# A nanobody against a Bacteroidota cupin domain

Along the strands and loops of this site, hydrophobic side chains mix with lysines, histidines, carboxylates and exposed backbone. A binder had to cover the nonpolar patches without depriving the polar groups of hydrogen-bond partners. The target was a cupin domain-containing protein from Bacteroidota, possibly one domain of it, and the binder was a 125-residue nanobody.

Target sequence: MNIAKEITFNVDKPFVLPIRKTETVHIFALGLLKEQIFAKHKTQIPALLVVLQGSILFRINSEEIRLAALDTYQIPIDTEHDVTGLDEENIFMITKEKA

Starting nanobody: QVQLQESGGGLVQAGGSLRLSCAASGRTEDIFAMGWFRQAPGKEREFVATINLDFNVTYYTDSVKGRFTISRDNAKNTVYLQMNSLKPDDTAVYYCAALARIEDPDYPGLGEIYWGQGTQVTVSS

Every structure and binding verdict here came from computation, not experiment. Numbering runs sequentially along each chain rather than by an antibody scheme. Each candidate was made by editing the incumbent, the best nanobody so far, and was compared with it.

## CDR3 and CDR1 against the target's strands

Candidate 1 had histidine in place of Tyr107, leucine in place of Pro108, arginine in place of Gly111 and valine in place of Ile113, all in CDR3. It came out far behind in the prediction, with no reliable pose. In the incumbent, Tyr107 lay against target Val16, His26 and Phe28, Pro108 against target His41, and Ile113 against target Asp12. Disturbing these nonpolar side chains may have mattered, but the edits could not be separated.

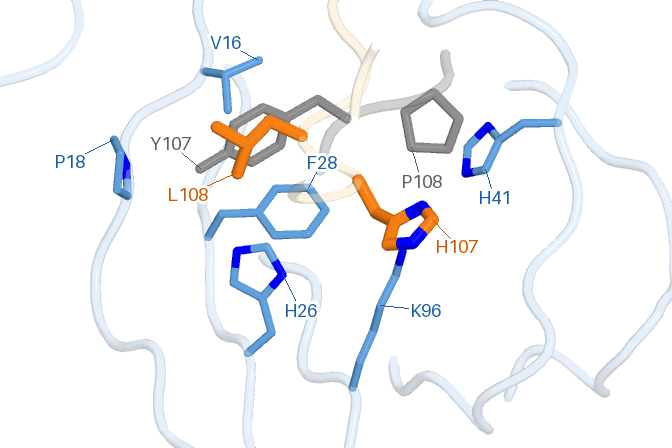
Histidine in place of Tyr107 and leucine in place of Pro108 near target Val16, His26, Phe28 and His41, with old side chains gray, new ones orange and target residues blue. These views use one predicted model apiece and draw its polar contacts as dashes; the description keeps to bonds found in a majority of the models.

Candidate 2 had only leucine in place of Phe32, in CDR1. Predicted binding was sharply reduced, and the model found no trustworthy placement. The phenylalanine had rested on target Ile37 and Ala39. Leucine is also hydrophobic, so the ring's size and flat shape probably mattered.

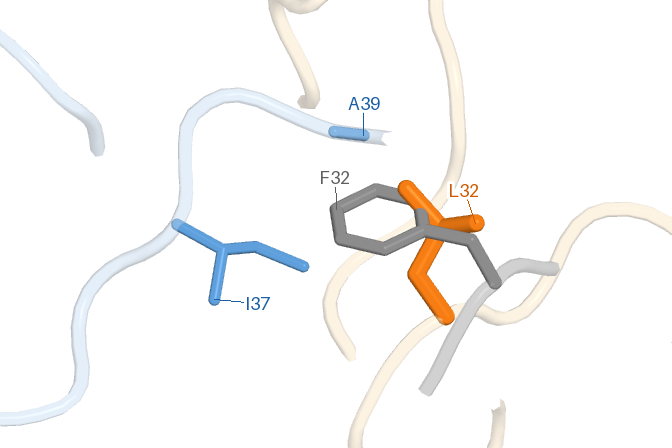
Leucine in place of Phe32, with target Ile37 and Ala39.

Candidate 3 combined arginine in place of Phe32, asparagine in place of Arg101, tryptophan in place of Tyr107 and phenylalanine in place of Leu110. The predicted loss was large, and the pose uncertain. A charge replaced the CDR1 ring, while bulkier residues replaced both CDR3 side chains touching target Val16. Either could have spoiled the fit.

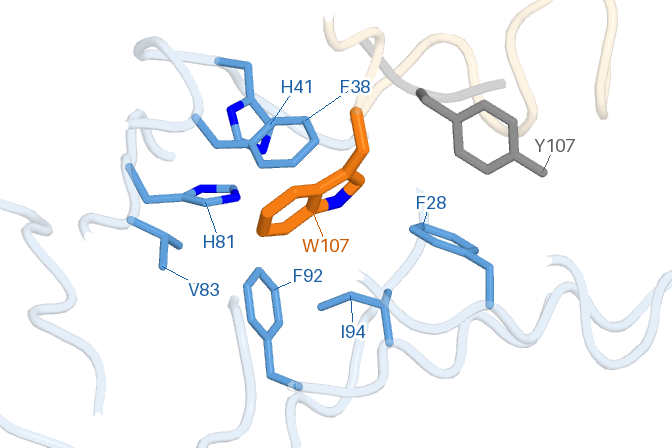
Tryptophan in place of Tyr107, with target Phe28, Phe38 and His41.

Candidate 4 had serine in place of Asp106 and serine in place of Glu112, both in CDR3. Computed binding went up. A salt bridge to target Lys21 became a hydrogen bond, and position 106 no longer touched target His26. Position 112 still only grazed target Asp12 and Lys13. Binder Ile113 gained contact with target Gln36, while binder Leu110 left target Phe38. Shedding carboxylates, which are costly to take out of water, may have helped, though neither edit was tested alone. Both serines entered the incumbent.

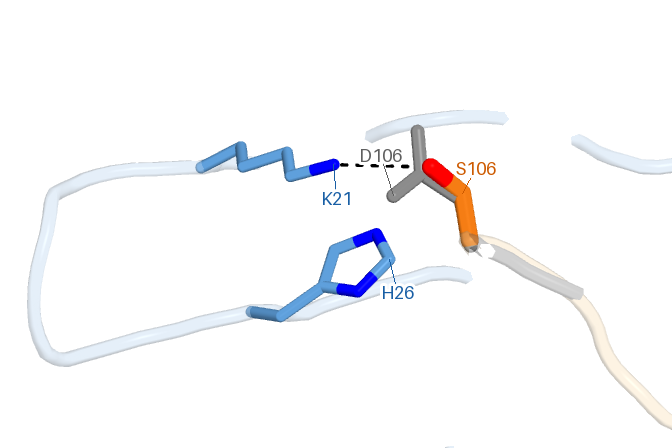
Serine in place of Asp106, with target Lys21 and His26.

## CDR2 and the middle of CDR3

Candidate 5 had lysine in place of Asn52 and valine in place of Tyr107. By the model it was far less likely to bind, and its position was unresolved. Asn52, in CDR2, had hydrogen-bonded to target Asp82. Lysine could pair with that acid in principle, but might have been too long, and valine could hardly cover what the tyrosine had.

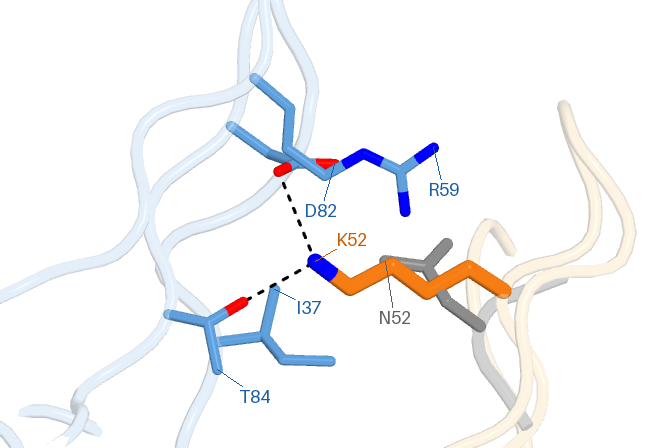
Lysine in place of Asn52, with target Arg59 and Asp82.

Candidate 6 carried tryptophan in place of Phe32, histidine in place of Tyr59, glutamine in place of Ser106 and glutamate in place of Pro108. It fell far behind in the prediction and gave no dependable complex. Binder Tyr59 had touched target Leu57 and hydrogen-bonded to target Arg59 and Glu64, which the shorter histidine might not reach. The other edits also altered contacting residues, leaving the cause open.

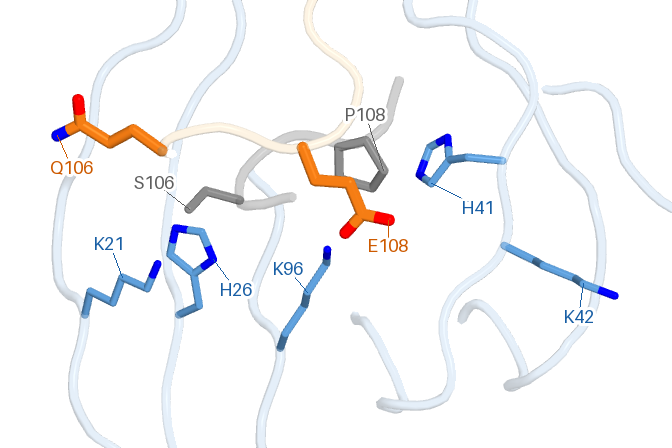
Glutamate in place of Pro108 and glutamine in place of Ser106, laid onto the incumbent's pose near target Lys21, His26 and His41.

Candidate 7 had lysine in place of Arg101 and histidine in place of Tyr107. Computed binding dropped steeply, with no credible pose. Arg101 had merely brushed target Ala39 and Lys40, and lysine kept its charge. The likelier cause, though not isolated, was the smaller, more polar ring facing target Val16 and Phe28.

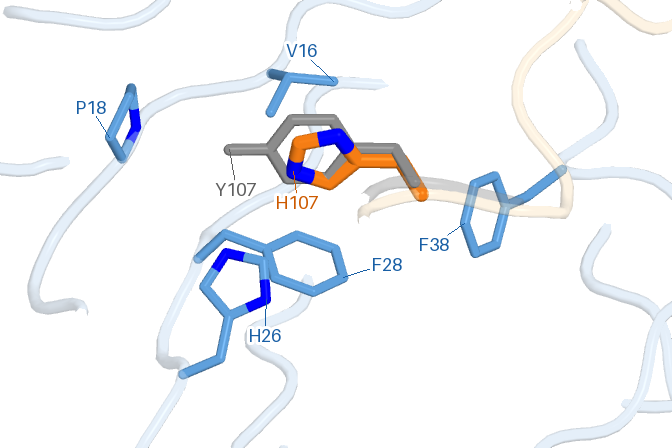
Histidine in place of Tyr107, with target Val16, His26 and Phe28.

Candidate 8 had serine in place of Asp54, phenylalanine in place of Tyr59, glutamate in place of Tyr107 and isoleucine in place of Leu110. A large predicted loss followed, and no placement was convincing. Phenylalanine removed the hydroxyl available to target Arg59 and Glu64, and glutamate put a charge where a ring had met a largely nonpolar patch. Both were plausible contributors.

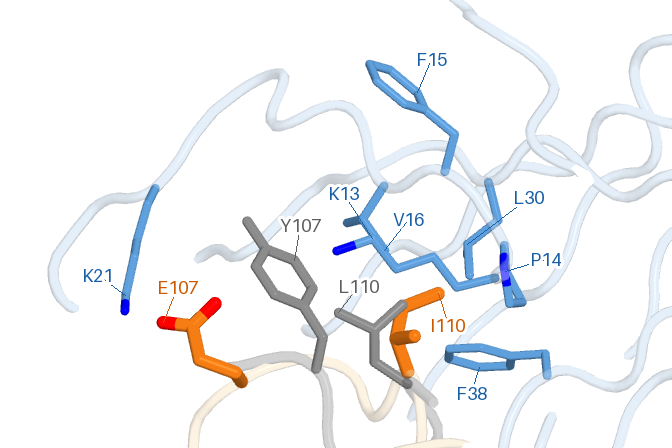
Isoleucine in place of Leu110 and glutamate in place of Tyr107, with target Val16, Lys21 and Phe38.

Candidate 9 had glutamine in place of Ala33, tyrosine in place of Phe55, lysine in place of Arg101 and glycine in place of Leu110. Predicted binding was greatly reduced, leaving the pose in doubt. Phe55 had sat against target Lys40, Arg59, His81 and Asp82, and Leu110 against target Val16. Glycine removed the latter side chain, and glutamine may have crowded target Ile37, so tyrosine's own effect remained unknown.

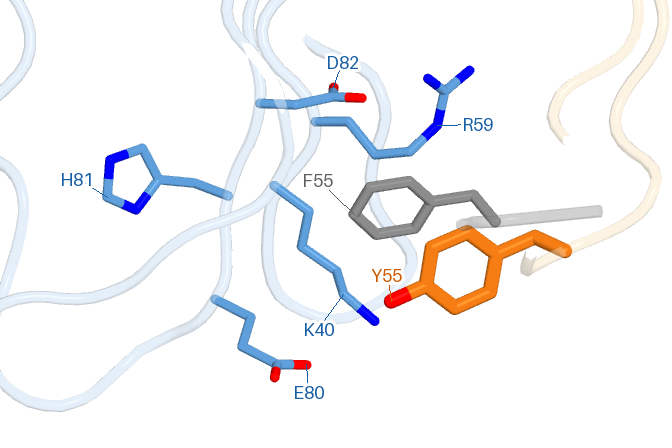
Tyrosine in place of Phe55, laid onto the incumbent's pose among target Lys40, Arg59, Glu80, His81 and Asp82.

## Beside the target's Ile37 to His41 stretch

Candidate 10 had only threonine in place of Pro108. It came out far behind in the prediction. Threonine still touched target His41; binder Leu110 regained target Phe38, and binder Ile113 lost target Gln36. These small shifts did not explain the drop. Proline's rigid backbone may have been holding CDR3 in shape.

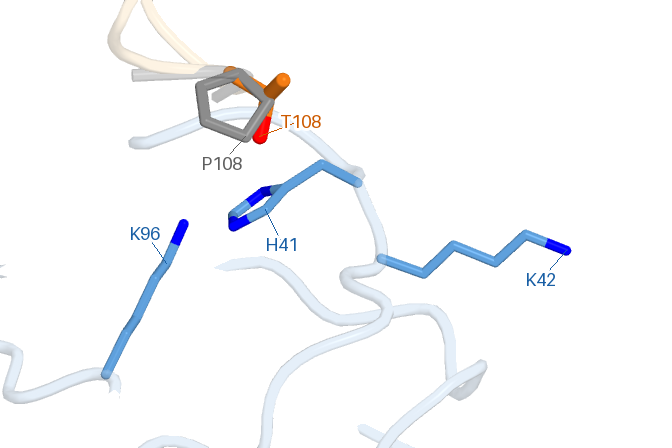
Threonine in place of Pro108, with target His41, Lys42 and Lys96.

Candidate 11 had only glutamate in place of Asp54. Computed binding went down sharply, and the model could not settle on a pose. The aspartate had lain against target Lys40. Since the charge was unchanged, side-chain length or the shape of the CDR2 turn probably mattered.

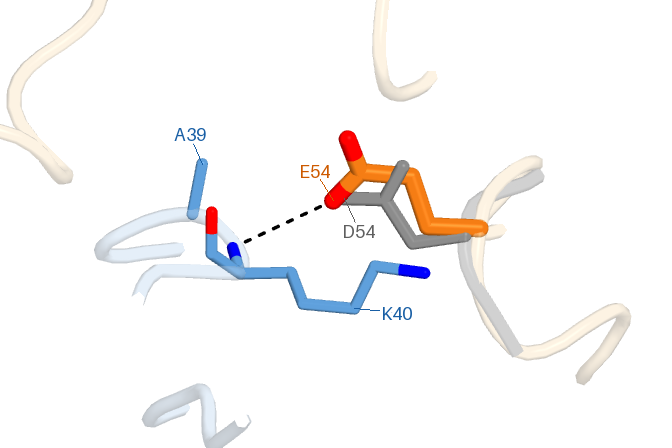
Glutamate in place of Asp54, with target Ala39 and Lys40.

Candidate 12 had only serine in place of Gly111. Predicted binding was improved. Glycine had scarcely touched target Lys13 and Pro14, whereas serine hydrogen-bonded to the backbone of target Ile37. A small hydroxyl apparently suited this exposed strand. Binder Tyr59 also gained packing against target Arg59 and Glu64, although binder Arg101 came close to the like charge of target Lys40. Ser111 joined the incumbent.

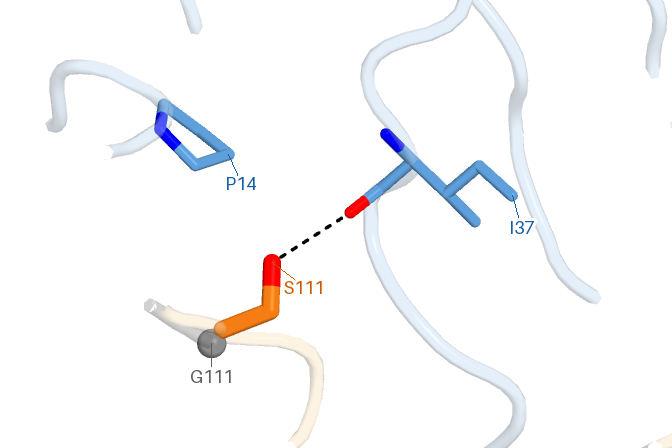
Serine in place of Gly111, with target Pro14 and Ile37.

Candidate 13 had lysine in place of Ser106, lysine in place of Gly109, glutamine in place of Ser112 and leucine in place of Ile113. The model made it much less likely to bind and offered no firm placement. Lysine at 106 would have faced a like charge in target Lys21. Gly109 and Ile113 had paired backbone to backbone with target Ala39 and Asp12 respectively, close approaches that new side chains might have disturbed.

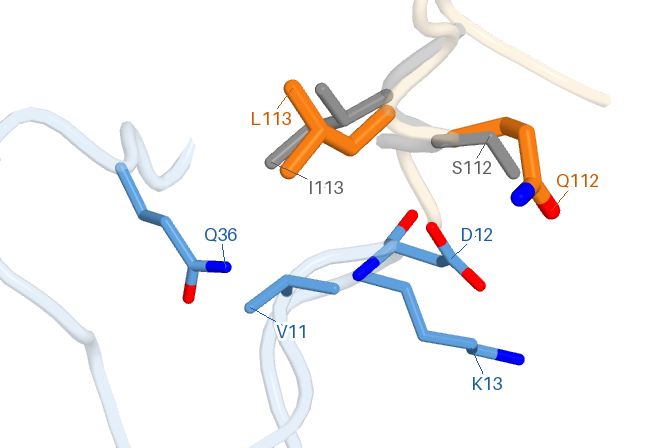
Leucine in place of Ile113 and glutamine in place of Ser112, laid onto the incumbent's pose near target Asp12, Lys13 and Gln36.

Candidate 14 had valine in place of Phe55, aspartate in place of Ser106, tyrosine in place of Gly109 and leucine in place of Ile113. The predicted loss was severe, with no dependable pose. Aspartate had been tolerated in the starting design, so suspicion fell more on removing the ring beside target His81 or adding one beside target Ala39.

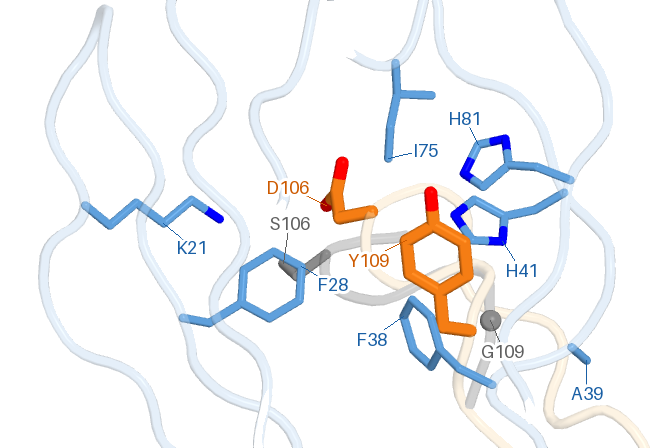
Aspartate in place of Ser106 and tyrosine in place of Gly109, laid onto the incumbent's pose near target Lys21, Phe28, Phe38 and Ala39.

## Around target Asp82 and along CDR3

Candidate 15 had tyrosine in place of Asn52 and alanine in place of Tyr107. It trailed far behind in the prediction, without a reliable complex. A bulky ring replaced the small amide bonded to target Asp82, and only a methyl remained to cover target Val16, His26 and Phe28. Either change could have been responsible.

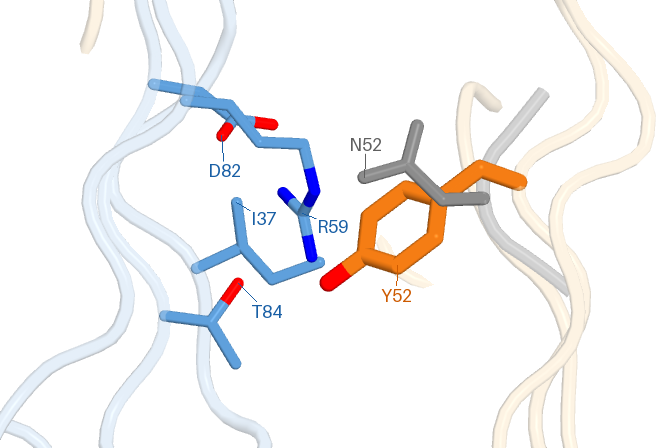
Tyrosine in place of Asn52, laid onto the incumbent's pose near target Arg59 and Asp82.

Candidate 16 had tryptophan in place of Phe55, tyrosine in place of Leu99, valine in place of Ile102 and aspartate in place of Pro105. It came out ahead in the prediction. Trp55 kept the phenylalanine's contacts, reached target Glu80 and hydrogen-bonded to target Asp82, which binder Asn52 released. Tyr99 stayed against target Ile37 and added a hydrogen bond to the backbone of target Glu35. Positions 102 and 105 made no steady contact before or after.

Binder Asp54 also gained a backbone hydrogen bond with target Lys40, and binder Arg101 was no longer close to that lysine. Rings that both pack and donate hydrogen bonds seemed to suit this mixed surface, though no edit could be credited alone. All four passed into the incumbent.

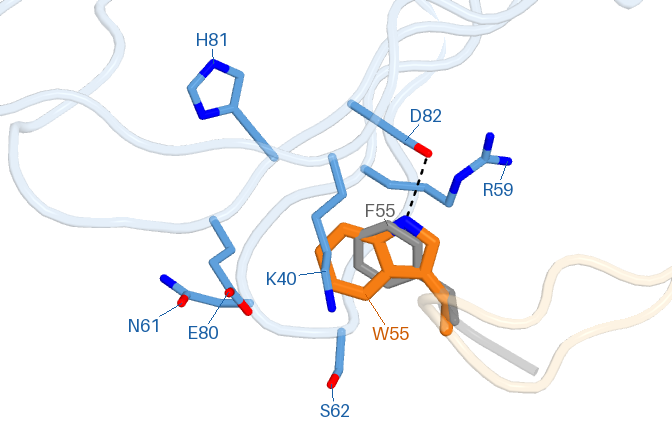
Tryptophan in place of Phe55, with target Lys40, Arg59, Glu80, His81 and Asp82.

Candidate 17 had serine in place of Thr50, arginine in place of Tyr107, methionine in place of Leu110 and arginine in place of Ile113. Computed binding fell a long way. Arg107 kept target Val16 but lost His26 and Phe28. Met110 spread onto target Lys13, Pro14 and Phe38, and Ser50 made no steady contact. Arg113 gave up its packing but bonded to the backbone of target Val11, which binder Trp115 released. Hydrogen bonds from binder Asp54 and Ser106 also disappeared. The added contacts apparently could not offset these losses.

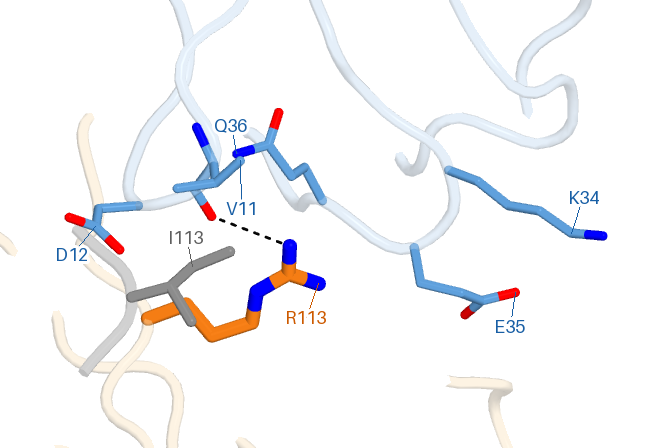
Arginine in place of Ile113, with target Val11, Asp12 and Gln36.

Candidate 18 had isoleucine in place of Tyr99 and phenylalanine in place of Gly109. Predicted binding was heavily reduced. Ile99 still touched target Ile37 but lost the hydrogen bond to Glu35. Phe109 kept its backbone bond and reached target Phe28, Leu30, Phe38 and His41. Binder Asn52 rejoined target Asp82, but binder Asp54 lost its hydrogen bond, Tyr59 its packing on target Glu64, and Leu110 its contact with target Val16. The new ring may have displaced its neighbours, though the two edits were not separated.

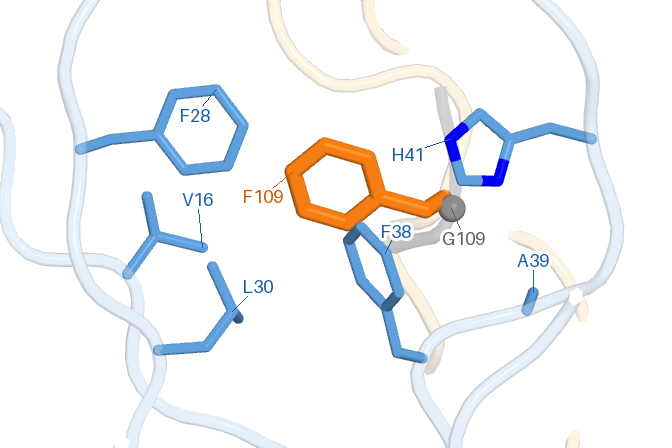
Phenylalanine in place of Gly109, with target Phe28, Leu30, Phe38 and His41.

## What this target wants from a binder

Candidate 16 was the best design overall, far ahead of the start in the prediction and with a confidently modelled interface. It carried Trp55, Tyr99, Val102, Asp105, Ser106, Ser111 and Ser112.

Final nanobody: QVQLQESGGGLVQAGGSLRLSCAASGRTEDIFAMGWFRQAPGKEREFVATINLDWNVTYYTDSVKGRFTISRDNAKNTVYLQMNSLKPDDTAVYYCAAYARVEDDSYPGLSSIYWGQGTQVTVSS

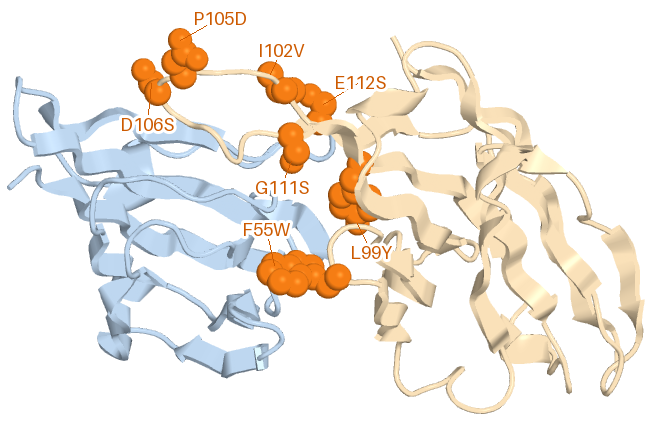
The final complex, with the target pale blue, the binder pale orange and side chains that differ from the start as orange spheres.

The predictions favored aromatic binder residues across the site: Phe32 on target Ile37 and Ala39, and Tyr107 on target Val16, His26 and Phe28. Every candidate replacing Tyr107 lost heavily, although each carried other edits. Where the surface was more polar, the favored rings also made hydrogen bonds: Trp55 to target Asp82, Tyr59 to target Arg59 and Glu64, and Tyr99 to the backbone of target Glu35.

In CDR3, the model preferred small hydroxyls at 106 and 111, facing target Lys21 and the Ile37 backbone. It also favored keeping Pro108 against target His41, Leu110 against target Val16, and the backbone pairings of Gly109 and Ile113. In CDR2, it preferred the short aspartate at 54, beside target Lys40.

The clearest edits to avoid were leucine at 32, glutamate at 54 and threonine at 108, each a large predicted loss by itself. Large side chains at 52 or 109 appeared only in losing combinations. The predictions favored adding hydrogen bonds while preserving the existing rings and loop shape.